# Shaping a two-helix minibinder against a bacterial endonuclease domain

The target is a bacterial endonuclease domain-containing protein, possibly a single domain of a longer chain. The site spans its first helix, a short piece of strand and neighboring loops rich in lysine and arginine.

Target sequence: MNKKYIQVARKLRKELTPAEKLVWQHLRRKQLLGLKFRRQAPIGKYIVDFACFEKRLVIEIDGGQHAEDIKEKDEERDEFLRQQGFKVFRFWNVDVYKNIRGVLESVVDYLSLPSP

Starting binder, 73 residues: MKKKLTEADKIRLLFFAYELIDLIEDMGGLAKKIKKSKGKERKKYRKFYELTYEEYKEAMEEREEFIIKVLNQ

A model of the two together, with the target as the first chain:
């Protein structure tokens, strides 16, 4: 069995973190502007936390790590996602816990911008 | 000429399976809440159940469309 397939299967079986669960409770059932969000969605070689394919939007919830290490790997991942046409939002676990409303408002504000 | 499922196709099918399981479990939990509630709360849970059922149907259709696409490409 291919190691990549096994790794994806393990990620899909993982329970969401508490921060991810909190965000999902507000995204599920088309609650955000009537848009369908999917959790643990595959895009290329990456599994993203949440995606809205209709609007080409990705939401990632990050735990604490060394900023330099996170920045390098996140940039490579973000560049790939942007090349596929996705807008990527990244929020820290702490921001989700402390200000879920602000997290969601940032996404809503982006989605509410006029199209040119 | 015959086409085989790629590793990416297999990953996509696995994603559909977990998505459908999650929706089924969500509907099951909502059914329990409907049974245990009354009035305004029951009406709320019925609404959530209907929305989740629509998502389940959409997910089933998307999975079927994907399977047809990859078998016919």
């Amino acid at each position: 069995m291919n190691k990549k397939y096994i790794q994806v299967a393990r990620k899909l079986r993982k329970e969401l973190t508490p921060a991810e669960k909190l965000v999902w409770q507000h995204l599920r059932r088309k609650q955000l502007l009537g848009l369908k969000f999917r959790r643990q969605a595959p895009i290329g070689k990456y599994i993203v936390d949440f995606a809205c394919f209709e609007k080409r939007l990705v939401i990632e919830i990050d735990g604490g790590q060394h900023a330099e290490d996170i920045k390098e790997k996140d940039e490579e991942r973000d560049e790939f996602l942007r090349q596929q046409g996705f807008k990527v939002f990244r929020f820290w676990n702490v921001d989700v816990y402390k200000n879920i409303r602000g997290v969601l408002e940032s996404v809503v504000d982006y989605l509410s911008l006029p199209s040119p | 000429m015959k086409k085989k499922l790629t590793e990416a196709d297999k990953i996509r099918l696995l994603f559909f399976a977990y998505e459908l399981i999650d929706l089924i479990e969500d509907m099951g939990g909502l059914a329990k809440k409907i049974k245990k509630s009354k009035g305004k709360e029951r009406k709320k849970y019925r609404k959530f159940y209907e929305l989740t059922y629509e998502e389940y149907k959409e997910a089933m259709e998307e999975r079927e469309e994907f399977i047809i696409k990859v078998l016919n490409q």

All structures here are predicted, and changes in binding are judged by calculation, with no laboratory measurement. Each variant is made from the working design, the best so far, and compared with it. The starting binder has no reliable modelled position on the target.

## The binder's two helices

What does E7Y/R12N do in the binder's first helix? The calculation rates it about level with the start. Y7 lies against the target's K4 and Y5, while N12 only grazes its P42. With no dependable starting pose, there are no old contacts to weigh these against, and the mutations are set aside.

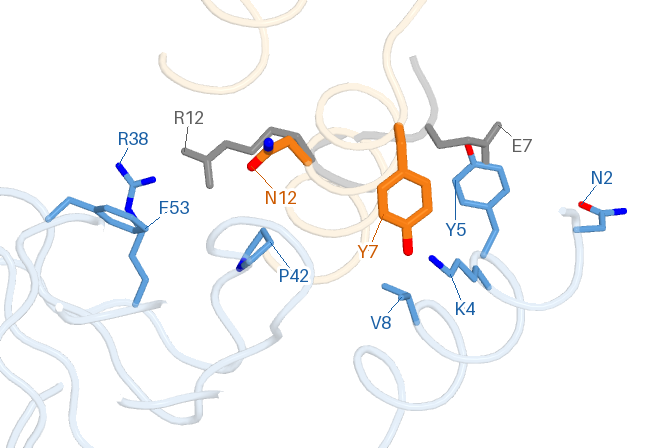
E7Y/R12N is shown near target K4, Y5 and P42, with old side chains gray, new ones orange and target residues blue. Only one of the repeated predictions is pictured each time, with dashes for its possible hydrogen bonds; the text counts only contacts that most of the models share.

How does D26S, further along that helix, fare? It is disfavored by the calculation. Neither version docks convincingly, so contacts cannot explain the result. Losing a negative charge may be costly against so basic a surface, and D26 stays.

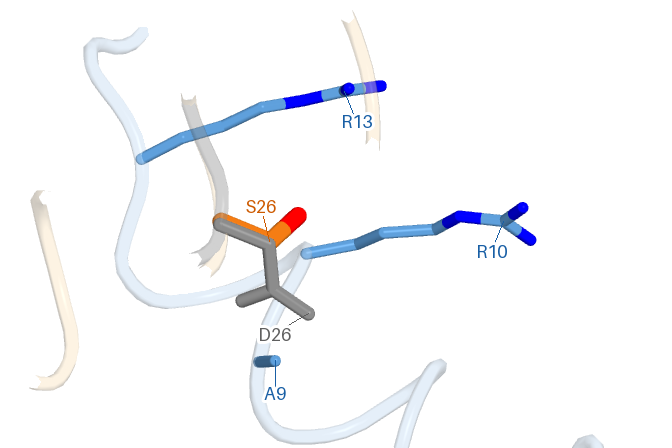
D26S is shown near target A9, R10 and R13, with the old binder laid onto the new pose.

What happens with E61A in the second helix? The modelled interface is essentially unchanged. The binder still has no settled position, and trimming this glutamate to a methyl group is not adopted. Evidently not every acidic residue counts equally.

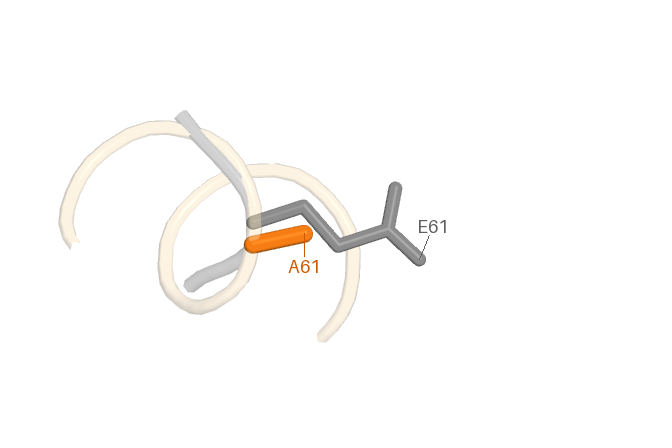
E61A is shown with no target residue close enough to be drawn.

What about E62L, one position along? The modelled interaction gets weaker. Leucine replaces a carboxylate with a hydrocarbon that cannot pair with lysine or arginine, though without a reliable pose that explanation is tentative. E62 remains.

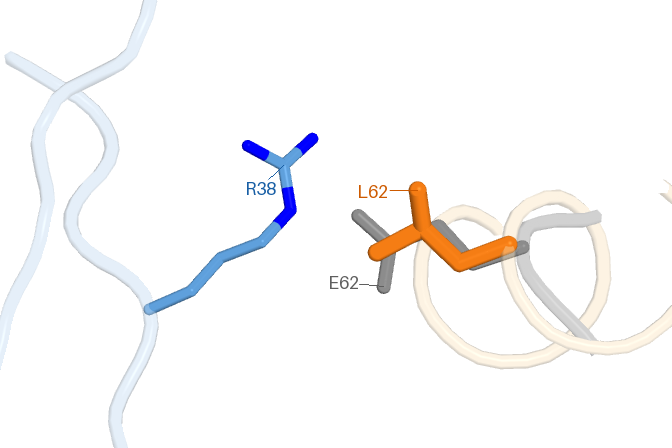
E62L is shown near target R38, with the old binder laid onto the new pose.

How does the pair E58L/E62L compare? It is inferior to the start by the score and is dropped. The placement remains uncertain, and since E62L is already unfavorable alone, the result says little about E58L itself.

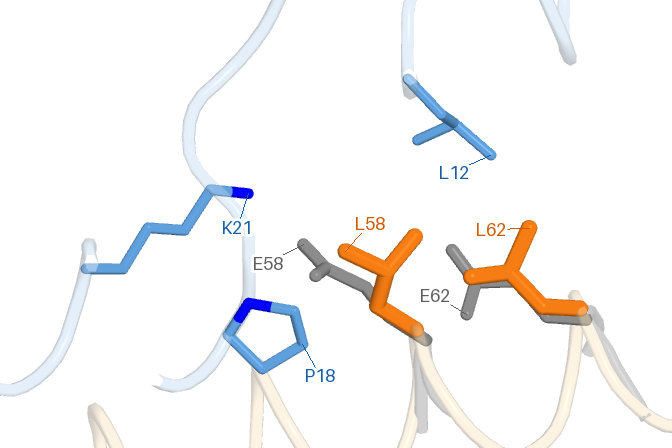
E58L/E62L is shown near target L12, P18 and K21, with the old binder laid onto the new pose.

Back in the first helix, what comes of F15H/E19M? The modelled interface deteriorates. The pair makes an aromatic ring more polar and removes a negative charge. Either could matter, but there are no trustworthy contacts to consult, and both original residues stay.

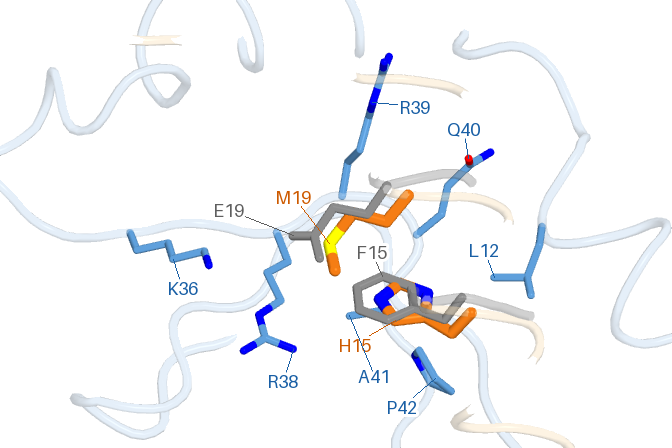
F15H/E19M is shown near target L12, R38, A41 and P42.

What is the effect of I21R? The calculation sees little difference. Exchanging a branched hydrophobic side chain for a long, positive one leaves the docking just as uncertain, so the start is still the working design.

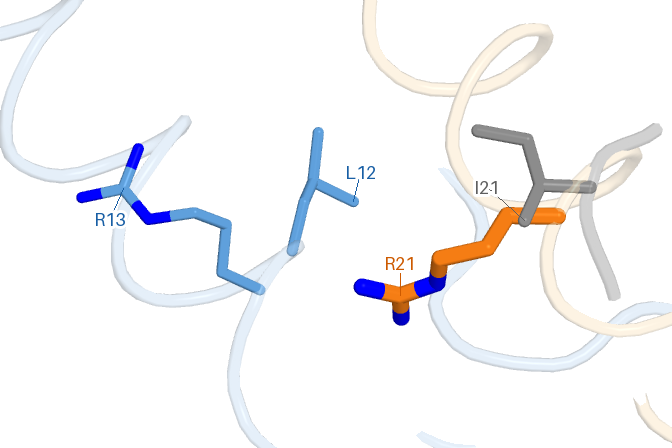
I21R is shown near target L12 and R13.

## The target's first helix and the K30–R38 stretch

What does K10V/E55D, with a mutation in each helix, bring? The modelled interaction gets much stronger, and the binder now has a defined pose. V10 packs against Y5 in the target's first helix, and D55 forms a salt bridge with the target's K30.

Valine plausibly suits an aromatic neighbor and removes a positive charge from a binder facing a basic site. Aspartate keeps the negative charge of glutamate on a shorter, less flexible arm. Neither is tested alone, so the gain belongs to the pair, which becomes the working design.

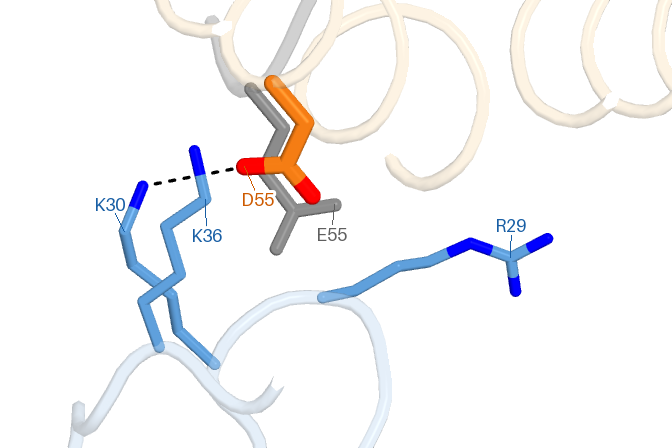
E55D is shown with target R29, K30 and K36.

How is A59T received on this background? The calculation disfavors it. A59 only brushes the target's K36 and R38, whereas the hydroxyl of T59 makes a hydrogen bond to K36. Binder L30 and D55 also gain packing against target R29 and K36, respectively.

Elsewhere, however, binder L14 loses target V8, Y18 loses target A9, and T52 gives up its hydrogen bond to target R29. The local gain may come at the price of a poorer overall fit. The variant is not kept.

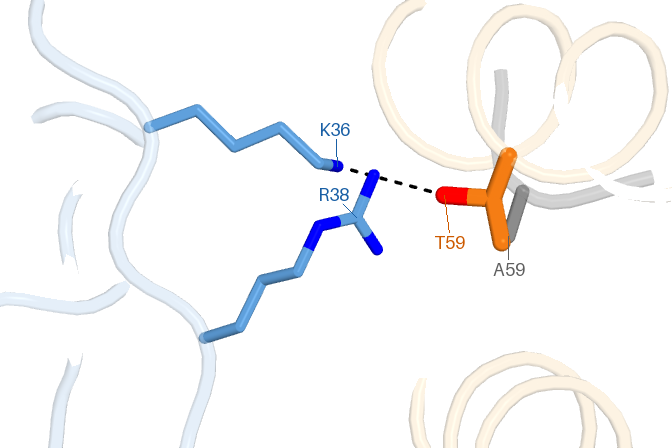
A59T is shown with target K36 and R38.

What follows from E7Q/A8G? The modelled interface gets worse. Q7 still rests on the target's K4 and Y5, but the neutral amide cannot keep the salt bridge that E7 makes with K4. G8 loses alanine's faint contact with target G44, and binder L14 slips off target V8. Glycine also tends to destabilize helices, so either mutation could be responsible, and neither is retained.

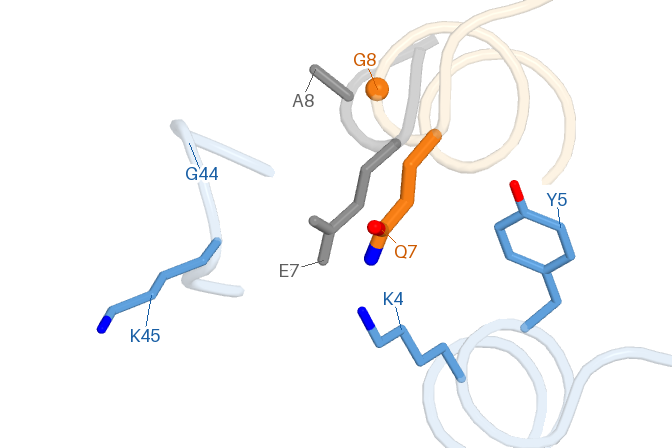
E7Q/A8G is shown with target K4, Y5, G44 and K45.

## The target's L12, R39 and R29–Q31 loop

Where does A8Q/Y18R lead? It is favored by the calculation and becomes the working design. Where A8 hardly reaches the target's G44, Q8 packs against it and hydrogen-bonds to its backbone.

Y18 lies on target A9, L12 and R13, with a hydrogen bond to R13. R18 instead packs against L12 and R39 and hydrogen-bonds to their backbones and to Q40. Binder F15 also gains contact with target L12. Arginine's reach and its hydrogen-bond donors seem to outweigh the nearby positive charge of R39, although this variant cannot separate its contribution from that of Q8.

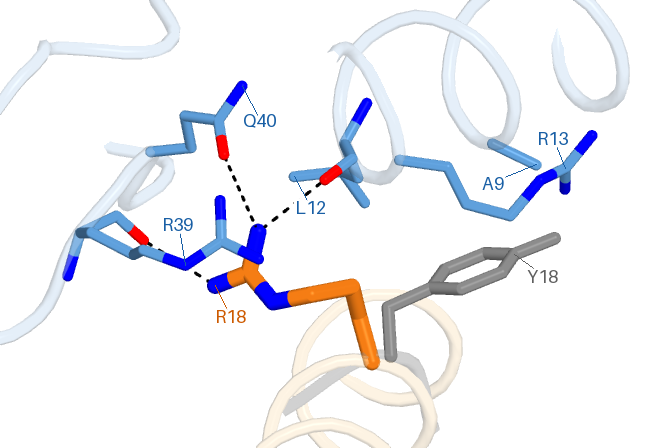
Y18R is shown with target A9, L12, R13, R39 and Q40.

What is the result of R18Y/L51I? The score is about the same, so the working design stands. The restored tyrosine returns to target A9, L12 and R13, giving up arginine's backbone hydrogen bonds. L51 packs against target R29, while I51 also reaches K30, and binder F48 picks up target Q31.

Against that, binder F15 loses target L12, T52 loses its hydrogen bond to R29, and E58 loses its salt bridge to K30. The mutations could each be neutral, or they could cancel.

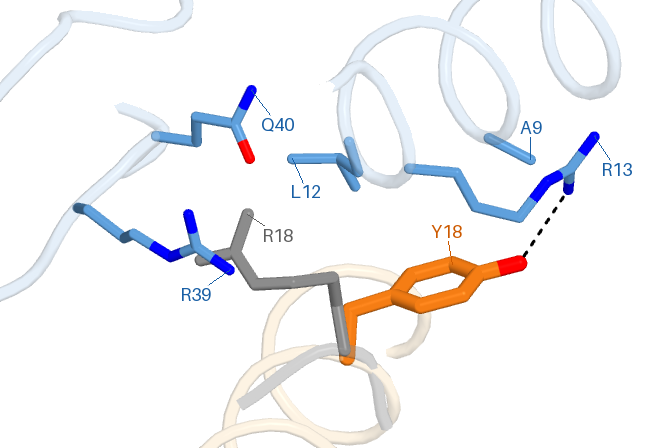
R18Y is shown with target A9, L12, R13, R39 and Q40.

And L51I by itself? The modelled interface improves, and the mutation is carried forward. Again I51 extends leucine's packing from target R29 to K30, and binder F48 gains target Q31. This happens despite the loss of binder T52's hydrogen bond to R29 and E58's salt bridge to K36.

Isoleucine branches closer to the backbone, which may fit better against the hydrocarbon stems of these basic residues. Since the previous variant differs only by having Y18, the comparison also suggests that arginine is the better residue there.

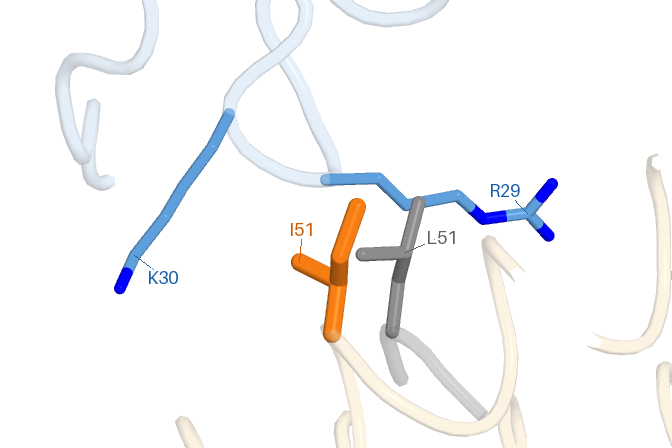
L51I is shown with target R29 and K30.

What do the two mutations R18F/F48D do? The variant is strongly disfavored by the calculation and is discarded. Phenylalanine cannot make R18's hydrogen bonds to the backbone of target L12 and R39, and it packs against R13 instead. D48 keeps contact with target R29 and adds a salt bridge, but loses F48's packing on Q31.

Binder E58 regains its salt bridge to target K36, while L14 leaves target A9. The blame cannot be divided between the mutations, but the new charge pairs evidently do not compensate for what is lost.

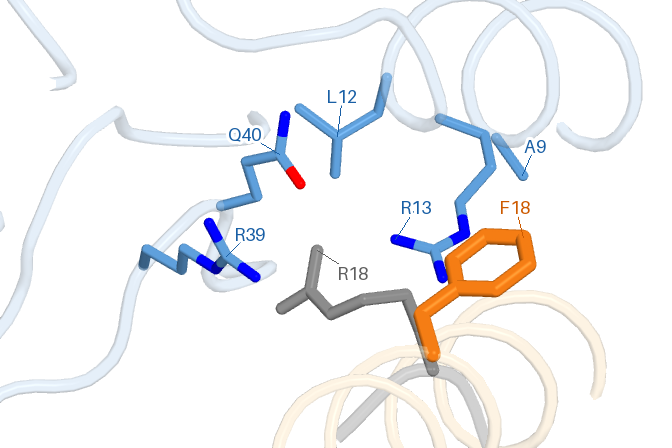
R18F is shown with target A9, L12, R13, R39 and Q40.

## Around the target's K36 and R39

How does the calculation judge L23Y/A59T? The pair is superior by the score and joins the working design. Neither L23 nor A59 holds a steady contact with the target at this stage. Y23 just reaches the target's K36, T59 hydrogen-bonds to it, and binder E58 recovers its salt bridge to the same lysine.

A59T makes that hydrogen bond in the earlier, disfavored variant too, so the bond alone cannot account for the gain. This time no contacts are lost elsewhere. The difference could come from Y23 or from the mutations adopted in between.

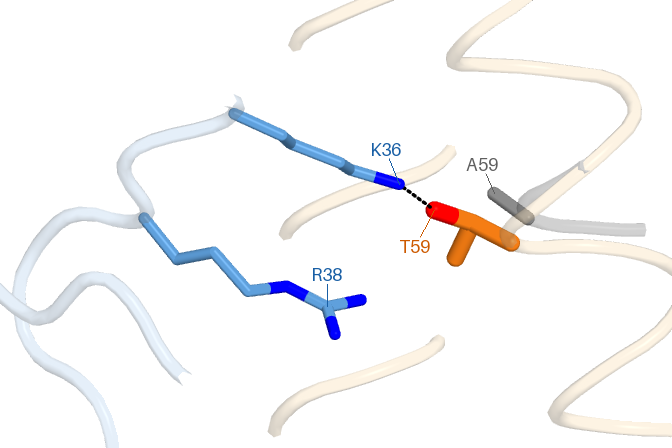
A59T is shown with target K36 and R38.

What changes with L14N/D22S? The modelled interaction weakens, and the pair is rejected. L14 packs against target A9, whereas the polar N14 sits against L12. S22 reduces D22's salt bridge with target R39 to a hydrogen bond.

Binder R18 gains a hydrogen bond to the backbone of target Q40, but E7 loses its hold on target K4 and Y5, including the salt bridge. Poorer hydrophobic packing and weaker charge pairing are both plausible causes.

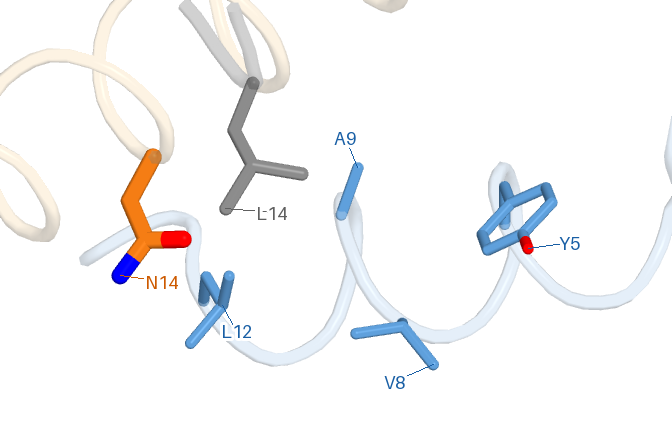
L14N is shown with target Y5, V8, A9 and L12.

## The whole interface

The best design carries A8Q/K10V/Y18R/L23Y/L51I/E55D/A59T. It is far superior to the start by the score, and its interface is predicted with confidence.

Final sequence: MKKKLTEQDVIRLLFFARELIDYIEDMGGLAKKIKKSKGKERKKYRKFYEITYEDYKETMEEREEFIIKVLNQ

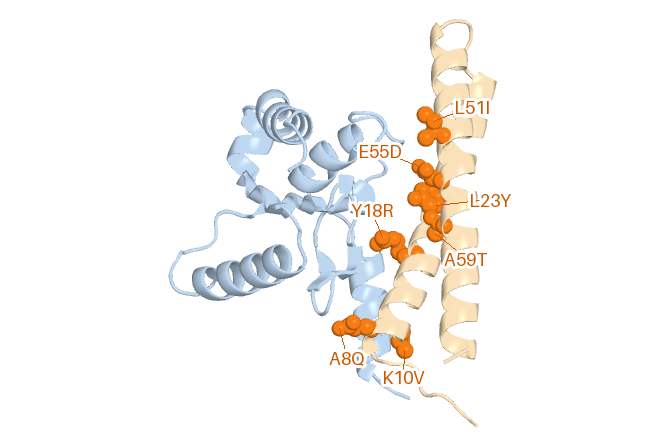
The final complex shows the target in pale blue and the binder in pale orange, with side chains that differ from the start as orange spheres.

What does this target want from a binder? The predictions favor a hydrophobic strip on the binder's first helix: V10 on target Y5, I11 on V8 and P42, L14 on A9, and F15 on R38, A41 and P42. Beside it they favor long hydrogen-bond donors, with Q8 at target G44 and especially R18 at the backbone of L12 and R39.

They also favor acids placed opposite the target's basic residues. Binder E7 pairs with K4, E19 and E62 with R38, D22 with R39, D26 with R28 and R29, D55 with K30, and E58 with K36. The target's R29–Q31 loop takes hydrophobic packing from binder L30, F48 and I51. T59 offers a hydroxyl to target K36, but is favored only on the later background together with Y23.

The calculations argue against removing the acids at binder positions 26 and 62, and against an aromatic ring in place of R18. Variants that make positions 14, 15 or 48 polar are also disfavored, though each carries a second mutation. A new salt bridge or hydrogen bond is no guarantee of stronger predicted binding when packing is lost elsewhere.